# Nanobody mutations against a fungal cytochrome b5 domain protein

The target was a cytochrome b5 heme-binding domain-containing protein from Fungi incertae sedis.

Target sequence: MSAAATKEYTAAELSKYDGSDPSLPIYVAIKGDVFDVSTKPDSYGKGAGYNCFAGKDASRALGMSSLKLEDCVADYSTLTEKELETLDQWHAFFSKRYSIIGKVVA

Starting nanobody, numbered sequentially along the chain: AVQLQASGGGFVQPGGSLRLSCAASGFTSRILLMGWFRQAPGKEREFVSYINSEGIMIYYEDSVKGRFTISRDNSKNTVYLQMNSLRAEDTATYYCAAILKGQMLTENWAGAYWGQGTQVTVSS

Predicted structure:
């Protein structure tokens, strides 16, 4: 059994896991990795302060420390060096706390 | 309920520095974000900066970036705003605010818990 049990998620597939359906888990994608954050609905669930990241690739937004929906996009090529450091800190924080259960694909 | 006490305002010359403090009390373990807003006379209240409970998510409004630094002391449930290189346009009442876990987050933080303001006046 290889790490190839890695499931691939398009943006459309990922969007189902935004906390709006209580029967589904909650996912956040960061730097292409899909994290299962279902243990923290108080942070990422429907109506919660970080729900804007749920069901989305939050890479640019996390690097920018933005909570705006328009910044929840995978393309983080516009980030400054300091913003990239912030994004990497978030990725490390998530990696310690949540399971990676897939990757984002085009 | 969360109560917020802001302090540290005052009069300062352009180019000077001030450090604001916001001490939180009550159900502080429920705090997701703490931040600063400011309001000059005759103007809308505007966002300044926020920090999350982990100290990882830190954001600054563009006009203060590089001059202001937000930080927190988790042992005291206190957030600080170090304001350097102050300018006349920074003159305002500064308000501390907190968003709790489970709250709906809006751009202007409607529904936040708000502290009393502290006055910052920058003039020669």
């Amino acid at each position: 059994m290889s790490a190839a049990a890695t499931k691939e998620y398009t943006a459309a597939e990922l969007s189902k896991y935004d906390g709006s359906d209580p029967s589904l888990p909650i996912y956040v994608a960061i730097k292409g990795d899909v994290f299962d954050v279902s243990t923290k609905p108080d942070s990422y669930g429907k109506g919660a302060g970080y729900n804007c990241f749920a069901g989305k690739d939050a890479s640019r937004a996390l690097g920018m420390s933005s909570l705006k929906l328009e910044d929840c996009v995978a393309d983080y090529s516009t980030l400054t060096e300091k913003e990239l450091e912030t994004l990497d800190q978030w990725h490390a924080f998530f990696s310690k706390r949540y399971s990676i259960i897939g990757k984002v694909v085009a | 309920a969360v109560q917020l006490q802001a302090s540290g305002g005052g009069f300062v010359q352009p180019g000077g520095s001030l450090r604001l403090s916001c001490a939180a009390s009550g159900f502080t373990s429920r705090i997701l974000l703490m931040g600063w807003f400011r309001q000059a006379p005759g103007k809308e209240r505007e966002f300044v900066s926020y920090i999350n409970s982990e100290g990882i998510m830190i954001y600054y409004e563009d006009s203060v970036k590089g001059r202001f630094t937000i930080s927190r002391d988790n042992s005291k449930n206190t957030v600080y705003l170090q304001m350097n290189s102050l300018r006349a346009e920074d003159t305002a009442t500064y308000y501390c605010a907190a968003i709790l876990k489970g709250q709906m987050l809006t751009e202007n933080w409607a529904g936040a818990y708000w502290g009393q303001g502290t006055q910052v006046t920058v003039s020669s």

All structures and effects described here were computed by a prediction model, not measured, and real binding may differ.

## N52Y

The first mutant, N52Y in CDR2, had lower predicted affinity than the starting nanobody, which remained the baseline. N52 had donated or accepted a hydrogen bond at target Y50 and rested against target W90. With tyrosine, the nanobody could not be placed reliably, suggesting that the ring was too large for this spot.

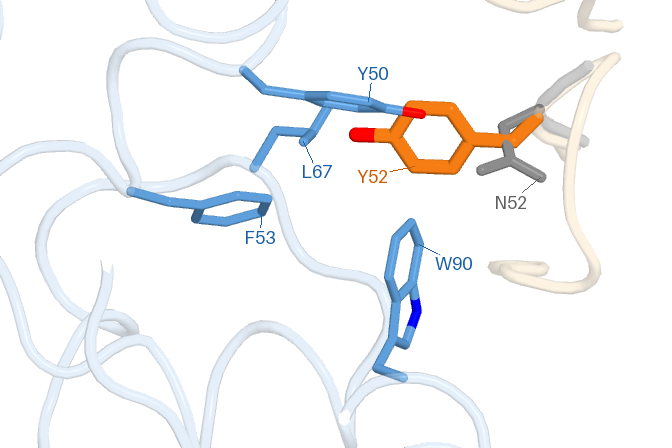
N52Y overlaid on the baseline pose near target Y50, F53, L67 and W90, with the old side chain gray, the new one orange and target residues blue. Here and below, any dashes link polar atoms that lie close in one sampled model; some don't hold up in repeat predictions, and the text doesn't count them.

## M57S

M57S, also in CDR2, was predicted to be damaging and was dropped. Methionine had reached a largely hydrophobic patch formed by target Y50, F53, S65, L67 and W90. The mutant's binding geometry was uncertain, but a short, polar serine would probably leave that patch unfilled.

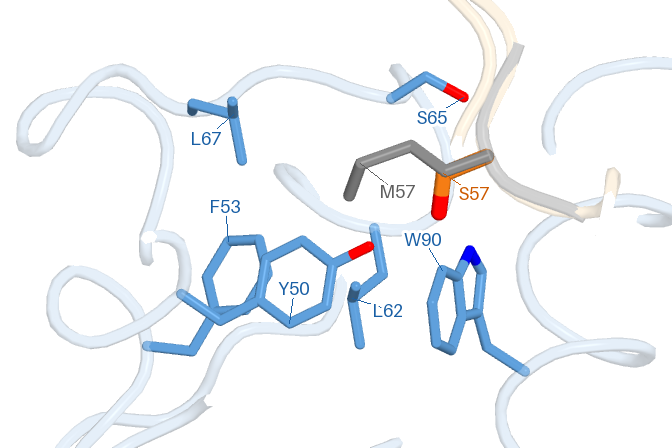
M57S overlaid on the baseline pose, among target Y50, F53, L62, S65, L67 and W90.

## M104Q

Predicted affinity was much higher with M104Q in CDR3, and this mutant became the baseline. Both residues formed a backbone-to-backbone hydrogen bond with target G47, but glutamine also lay against that glycine. A polar amide may suit the exposed backbone of a target loop better than methionine does, although the contact change was modest for so large a gain.

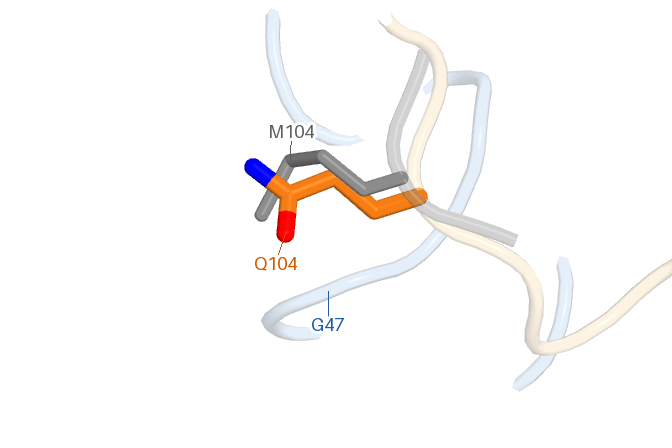
M104Q beside target G47.

## Q103N

On the new baseline, the CDR3 mutation Q103N lowered predicted affinity and was not kept. The backbone of Q103 had hydrogen-bonded to that of target G49, whereas asparagine only grazed target G47, A48 and G49. Since the lost bond belonged to the main chain, the shorter side chain probably acted indirectly, by changing how the loop sat.

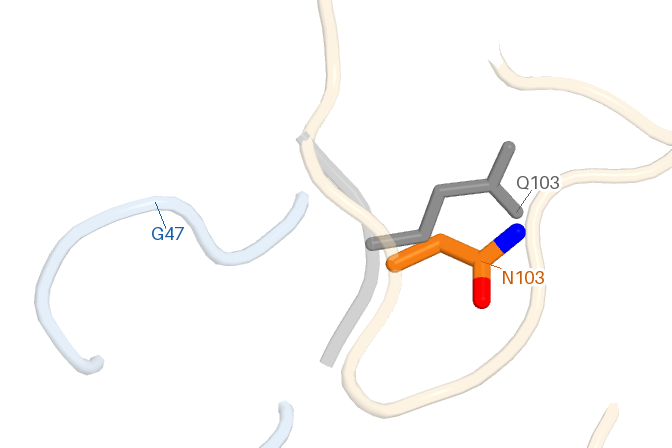
Q103N beside target G47.

## G102S

G102S in CDR3 was predicted to be damaging, so glycine stayed. Its main-chain hydrogen bond with target D42 gave way to faint contact between serine and target D42, G47 and A48. Binder K101 gained a backbone hydrogen bond with target G49 but left D42, binder R30 lost its salt bridge to D42, and binder L33 came away from target Y50. Even a small side chain here seemed to shift the surrounding interface.

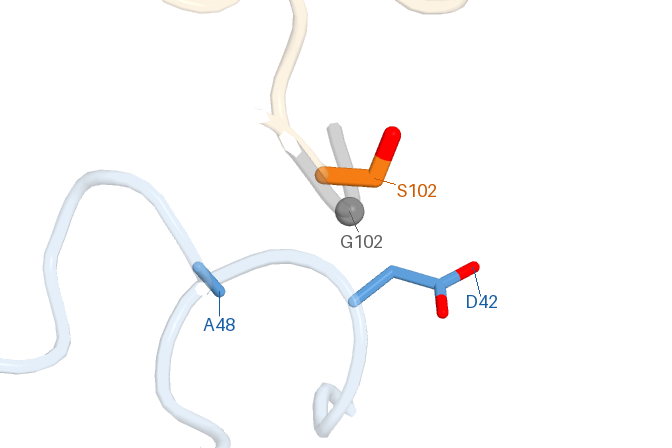
G102S with target D42 and A48.

## Q104R

Q104R was predicted to be tolerated, with essentially no change, and the baseline kept glutamine. Arginine preserved the backbone hydrogen bond to target G47 without the additional packing. That packing alone was therefore unlikely to explain glutamine's advantage over methionine; a long, polar side chain may have mattered more.

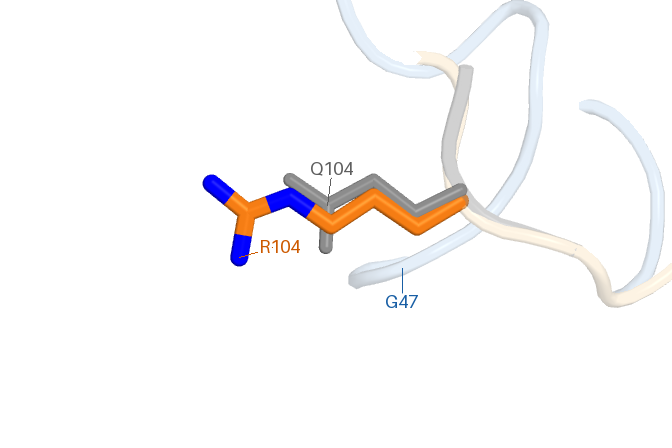
Q104R next to target G47.

## Y50L

The binder's CDR2 mutation Y50L gave lower predicted affinity and was set aside. Tyrosine had hydrogen-bonded to the backbone of target S65 while leaning on target L67. Leucine made only marginal contact with L67. It has no hydroxyl and less reach, so hydrophobicity alone appeared insufficient for this target loop.

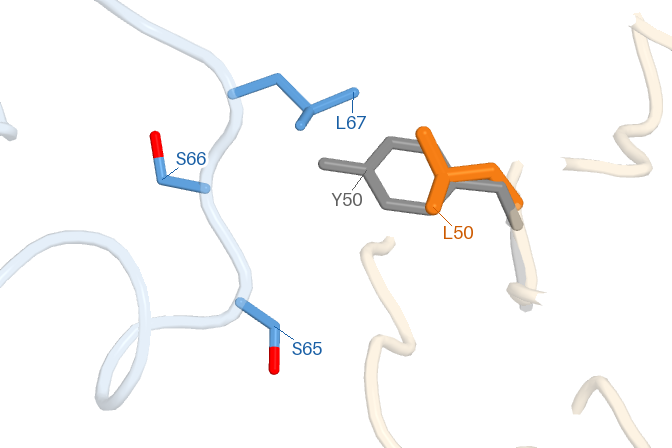
Binder Y50L with target S65, S66 and L67.

## N52F

N52F was predicted to be severely damaging, and the baseline stood. Asparagine had supplied a hydrogen bond to target Y50, which a phenylalanine side chain cannot make, and the mutant yielded no trustworthy complex. Together with N52Y, this pointed to a need for a compact polar group, even beside aromatic target residues.

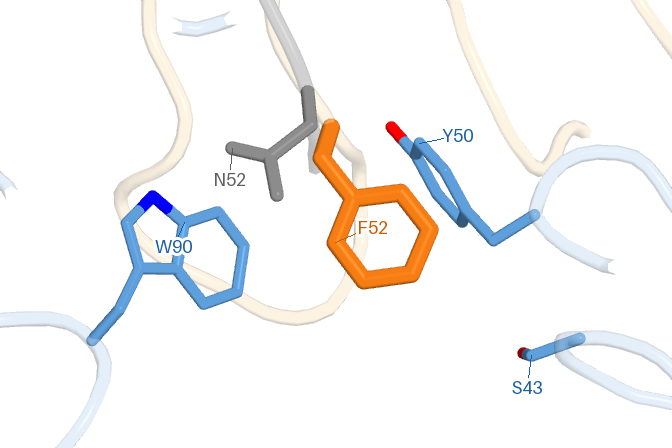
N52F near target S43, Y50 and W90.

## M57D

With M57D, predicted affinity was far lower, and methionine was retained. No dependable arrangement emerged to compare with its contacts around target Y50, F53, L67 and W90. Aspartate would give up nonpolar surface, as serine did, and also bring a charge into a hydrophobic patch, a plausible reason for the heavy penalty.

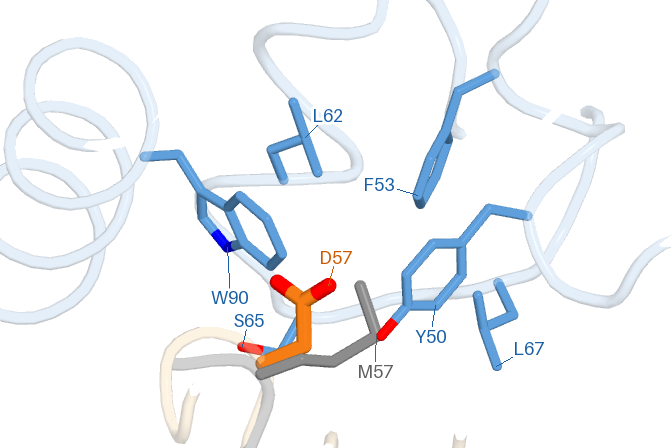
M57D superimposed on the baseline pose, with target Y50, F53, L62, S65, L67 and W90.

## I58R

I58R in CDR2 was predicted to be advantageous and joined M104Q in the baseline. Arginine kept isoleucine's backbone hydrogen bond to target S65 and formed no salt bridge with the target. Elsewhere, binder N52 regained contact with target W90. A subtle adjustment of CDR2 may have helped, but the contacts at position 58 did not explain the gain.

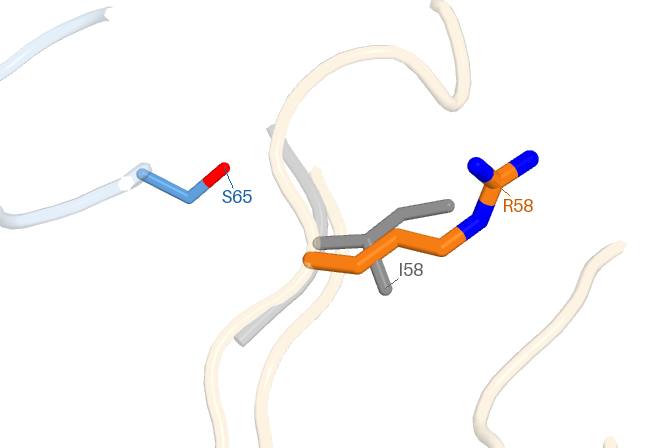
I58R beside target S65.

## K101E

Reversing a CDR3 charge with K101E lowered predicted affinity, and the mutation was discarded. Lysine had lain against target D42; glutamate instead formed a salt bridge with target K40. Binder R30 lost its own bridge to D42 and ended up near the like-charged K40. Binder Q103 also lost its backbone bond to target G49, and binder L105 its contact with target L67. The new ion pair apparently could not repay these losses.

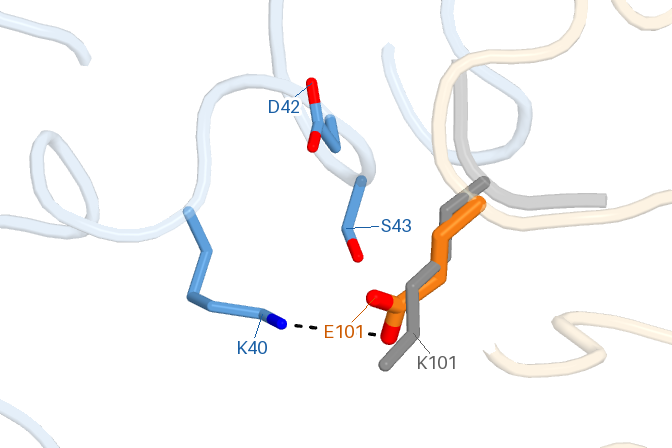
K101E with target K40, D42 and S43.

## G102I

The G102I mutant had much lower predicted affinity and went no further. Glycine had paired its backbone with that of target D42, whereas isoleucine left the nanobody's position unresolved. As with serine, the likely problem was limited room or a backbone shape that favored glycine, made worse by a bulky, branched side chain.

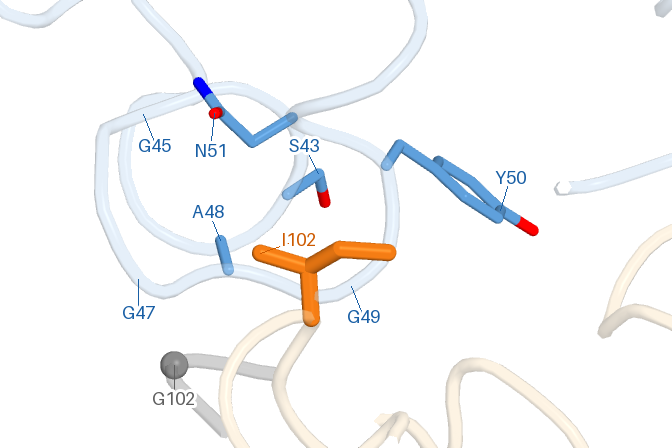
G102I overlaid on the baseline pose near target S43, G47, A48, G49 and Y50.

## K101L

K101L was predicted to be strongly damaging, leaving the baseline unchanged. Lysine had contacted target D42, but the leucine mutant's complex was too uncertain to interpret. Removing a positive charge beside that aspartate may have contributed.

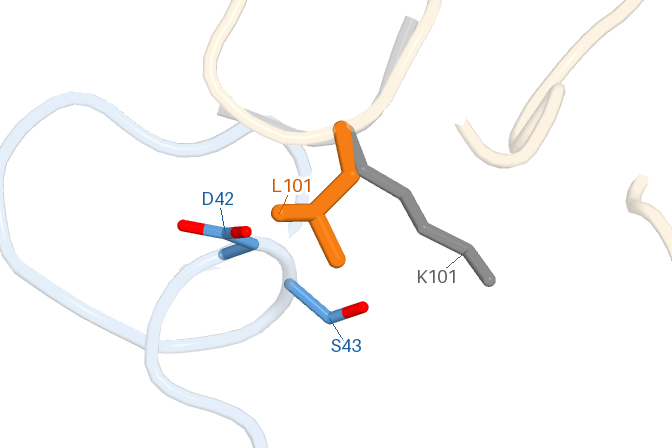
K101L placed on the baseline pose beside target D42 and S43.

## Y50K

Predicted affinity fell sharply with binder Y50K, so tyrosine stayed. In this baseline it hydrogen-bonded to the backbone at target S65 and L67 and also packed against L67. The lysine mutant could not be positioned with confidence. Lysine can donate hydrogen bonds and leucine offers nonpolar surface, but the site seemed to favor tyrosine's combination of both on a rigid ring.

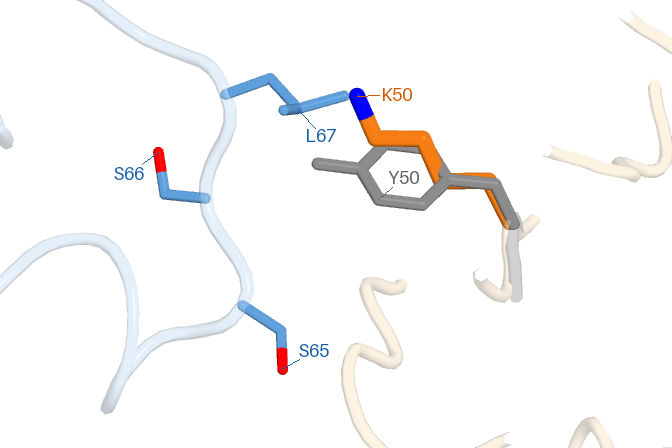
Binder Y50K overlaid on the baseline pose with target S65, S66 and L67.

## K101V

K101V resulted in lower predicted affinity and was not carried forward. Valine still touched target D42, yet the salt bridge from binder R30 to D42 disappeared, as did the contact between binder L33 and target Y50. Considering glutamate, leucine and valine together, lysine's length and charge may have helped organize the region around D42.

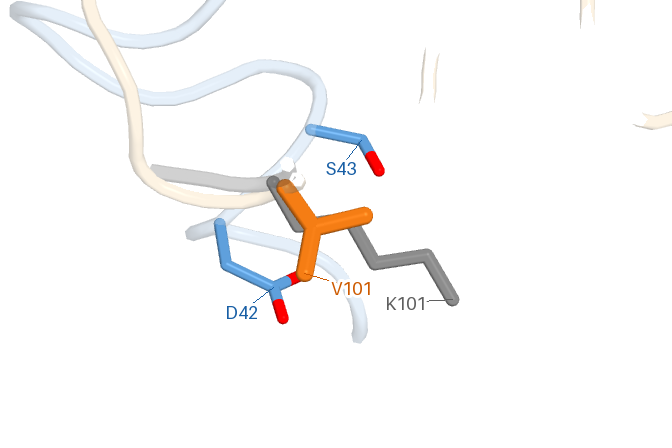
K101V beside target D42 and S43.

## L105I

Predicted affinity was higher with L105I in CDR3, which entered the baseline. Leucine had contacted target L67, whereas isoleucine settled against target G49; binder L33 meanwhile lost contact with target Y50. Branching closer to the backbone may have fitted better against the target loop already held by binder Q103 and Q104.

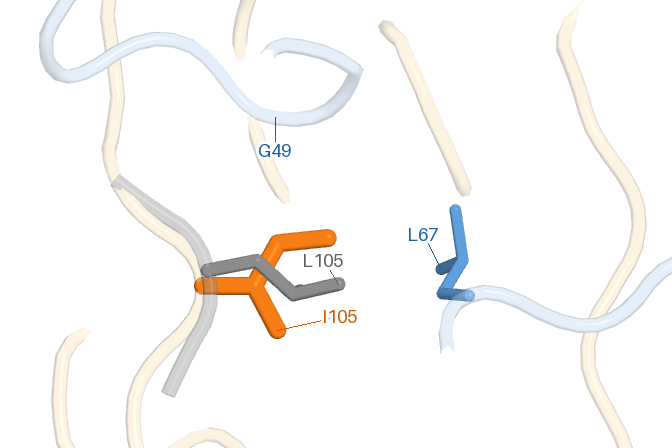
L105I with target G49 and L67.

## M104Q, I58R and L105I together

The best design of the series carried M104Q, I58R and L105I. Its predicted affinity was much higher than that of the starting nanobody, and its interface was modelled with confidence.

Final sequence: AVQLQASGGGFVQPGGSLRLSCAASGFTSRILLMGWFRQAPGKEREFVSYINSEGIMRYYEDSVKGRFTISRDNSKNTVYLQMNSLRAEDTATYYCAAILKGQQITENWAGAYWGQGTQVTVSS

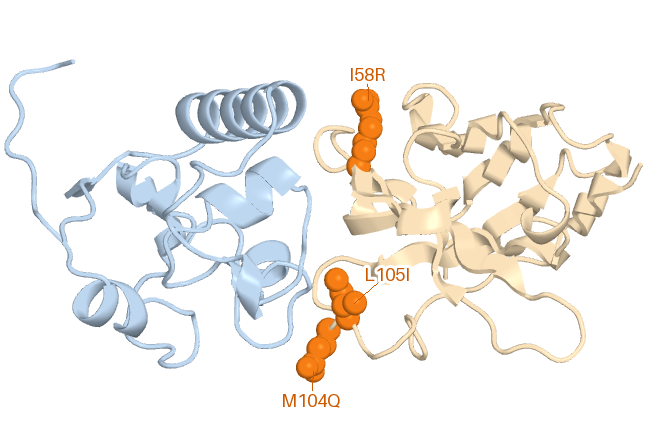
The whole final complex, with the target pale blue, the binder pale orange and the side chains changed by I58R, M104Q and L105I as orange spheres.

## What the predictions favored

In CDR2, the predictions favored a long, nonpolar M57 against target Y50, F53, L67 and W90, flanked by specific polar contacts: a compact N52 bonding to target Y50, and binder Y50 presenting a hydroxyl to the backbone of target S65 and L67. Arginine was preferred to isoleucine at position 58, which held target S65 through its backbone. Binder L32, E54, I56 and Y59 also contacted the target but were never varied.

In CDR3, they favored main-chain pairing of G102, Q103 and Q104 with target D42, G49 and G47, respectively. That meant glycine at 102, glutamine over asparagine at 103, and a long polar residue, glutamine or arginine, at 104. Isoleucine was preferred to leucine at 105, and lysine did best at 101, alongside the salt bridge from binder R30 to target D42.

The binder changes to avoid, according to these predictions, were aromatic rings at 52, short polar or acidic residues at 57, loss of the tyrosine at 50, acidic or aliphatic replacements at 101, and added bulk at 102.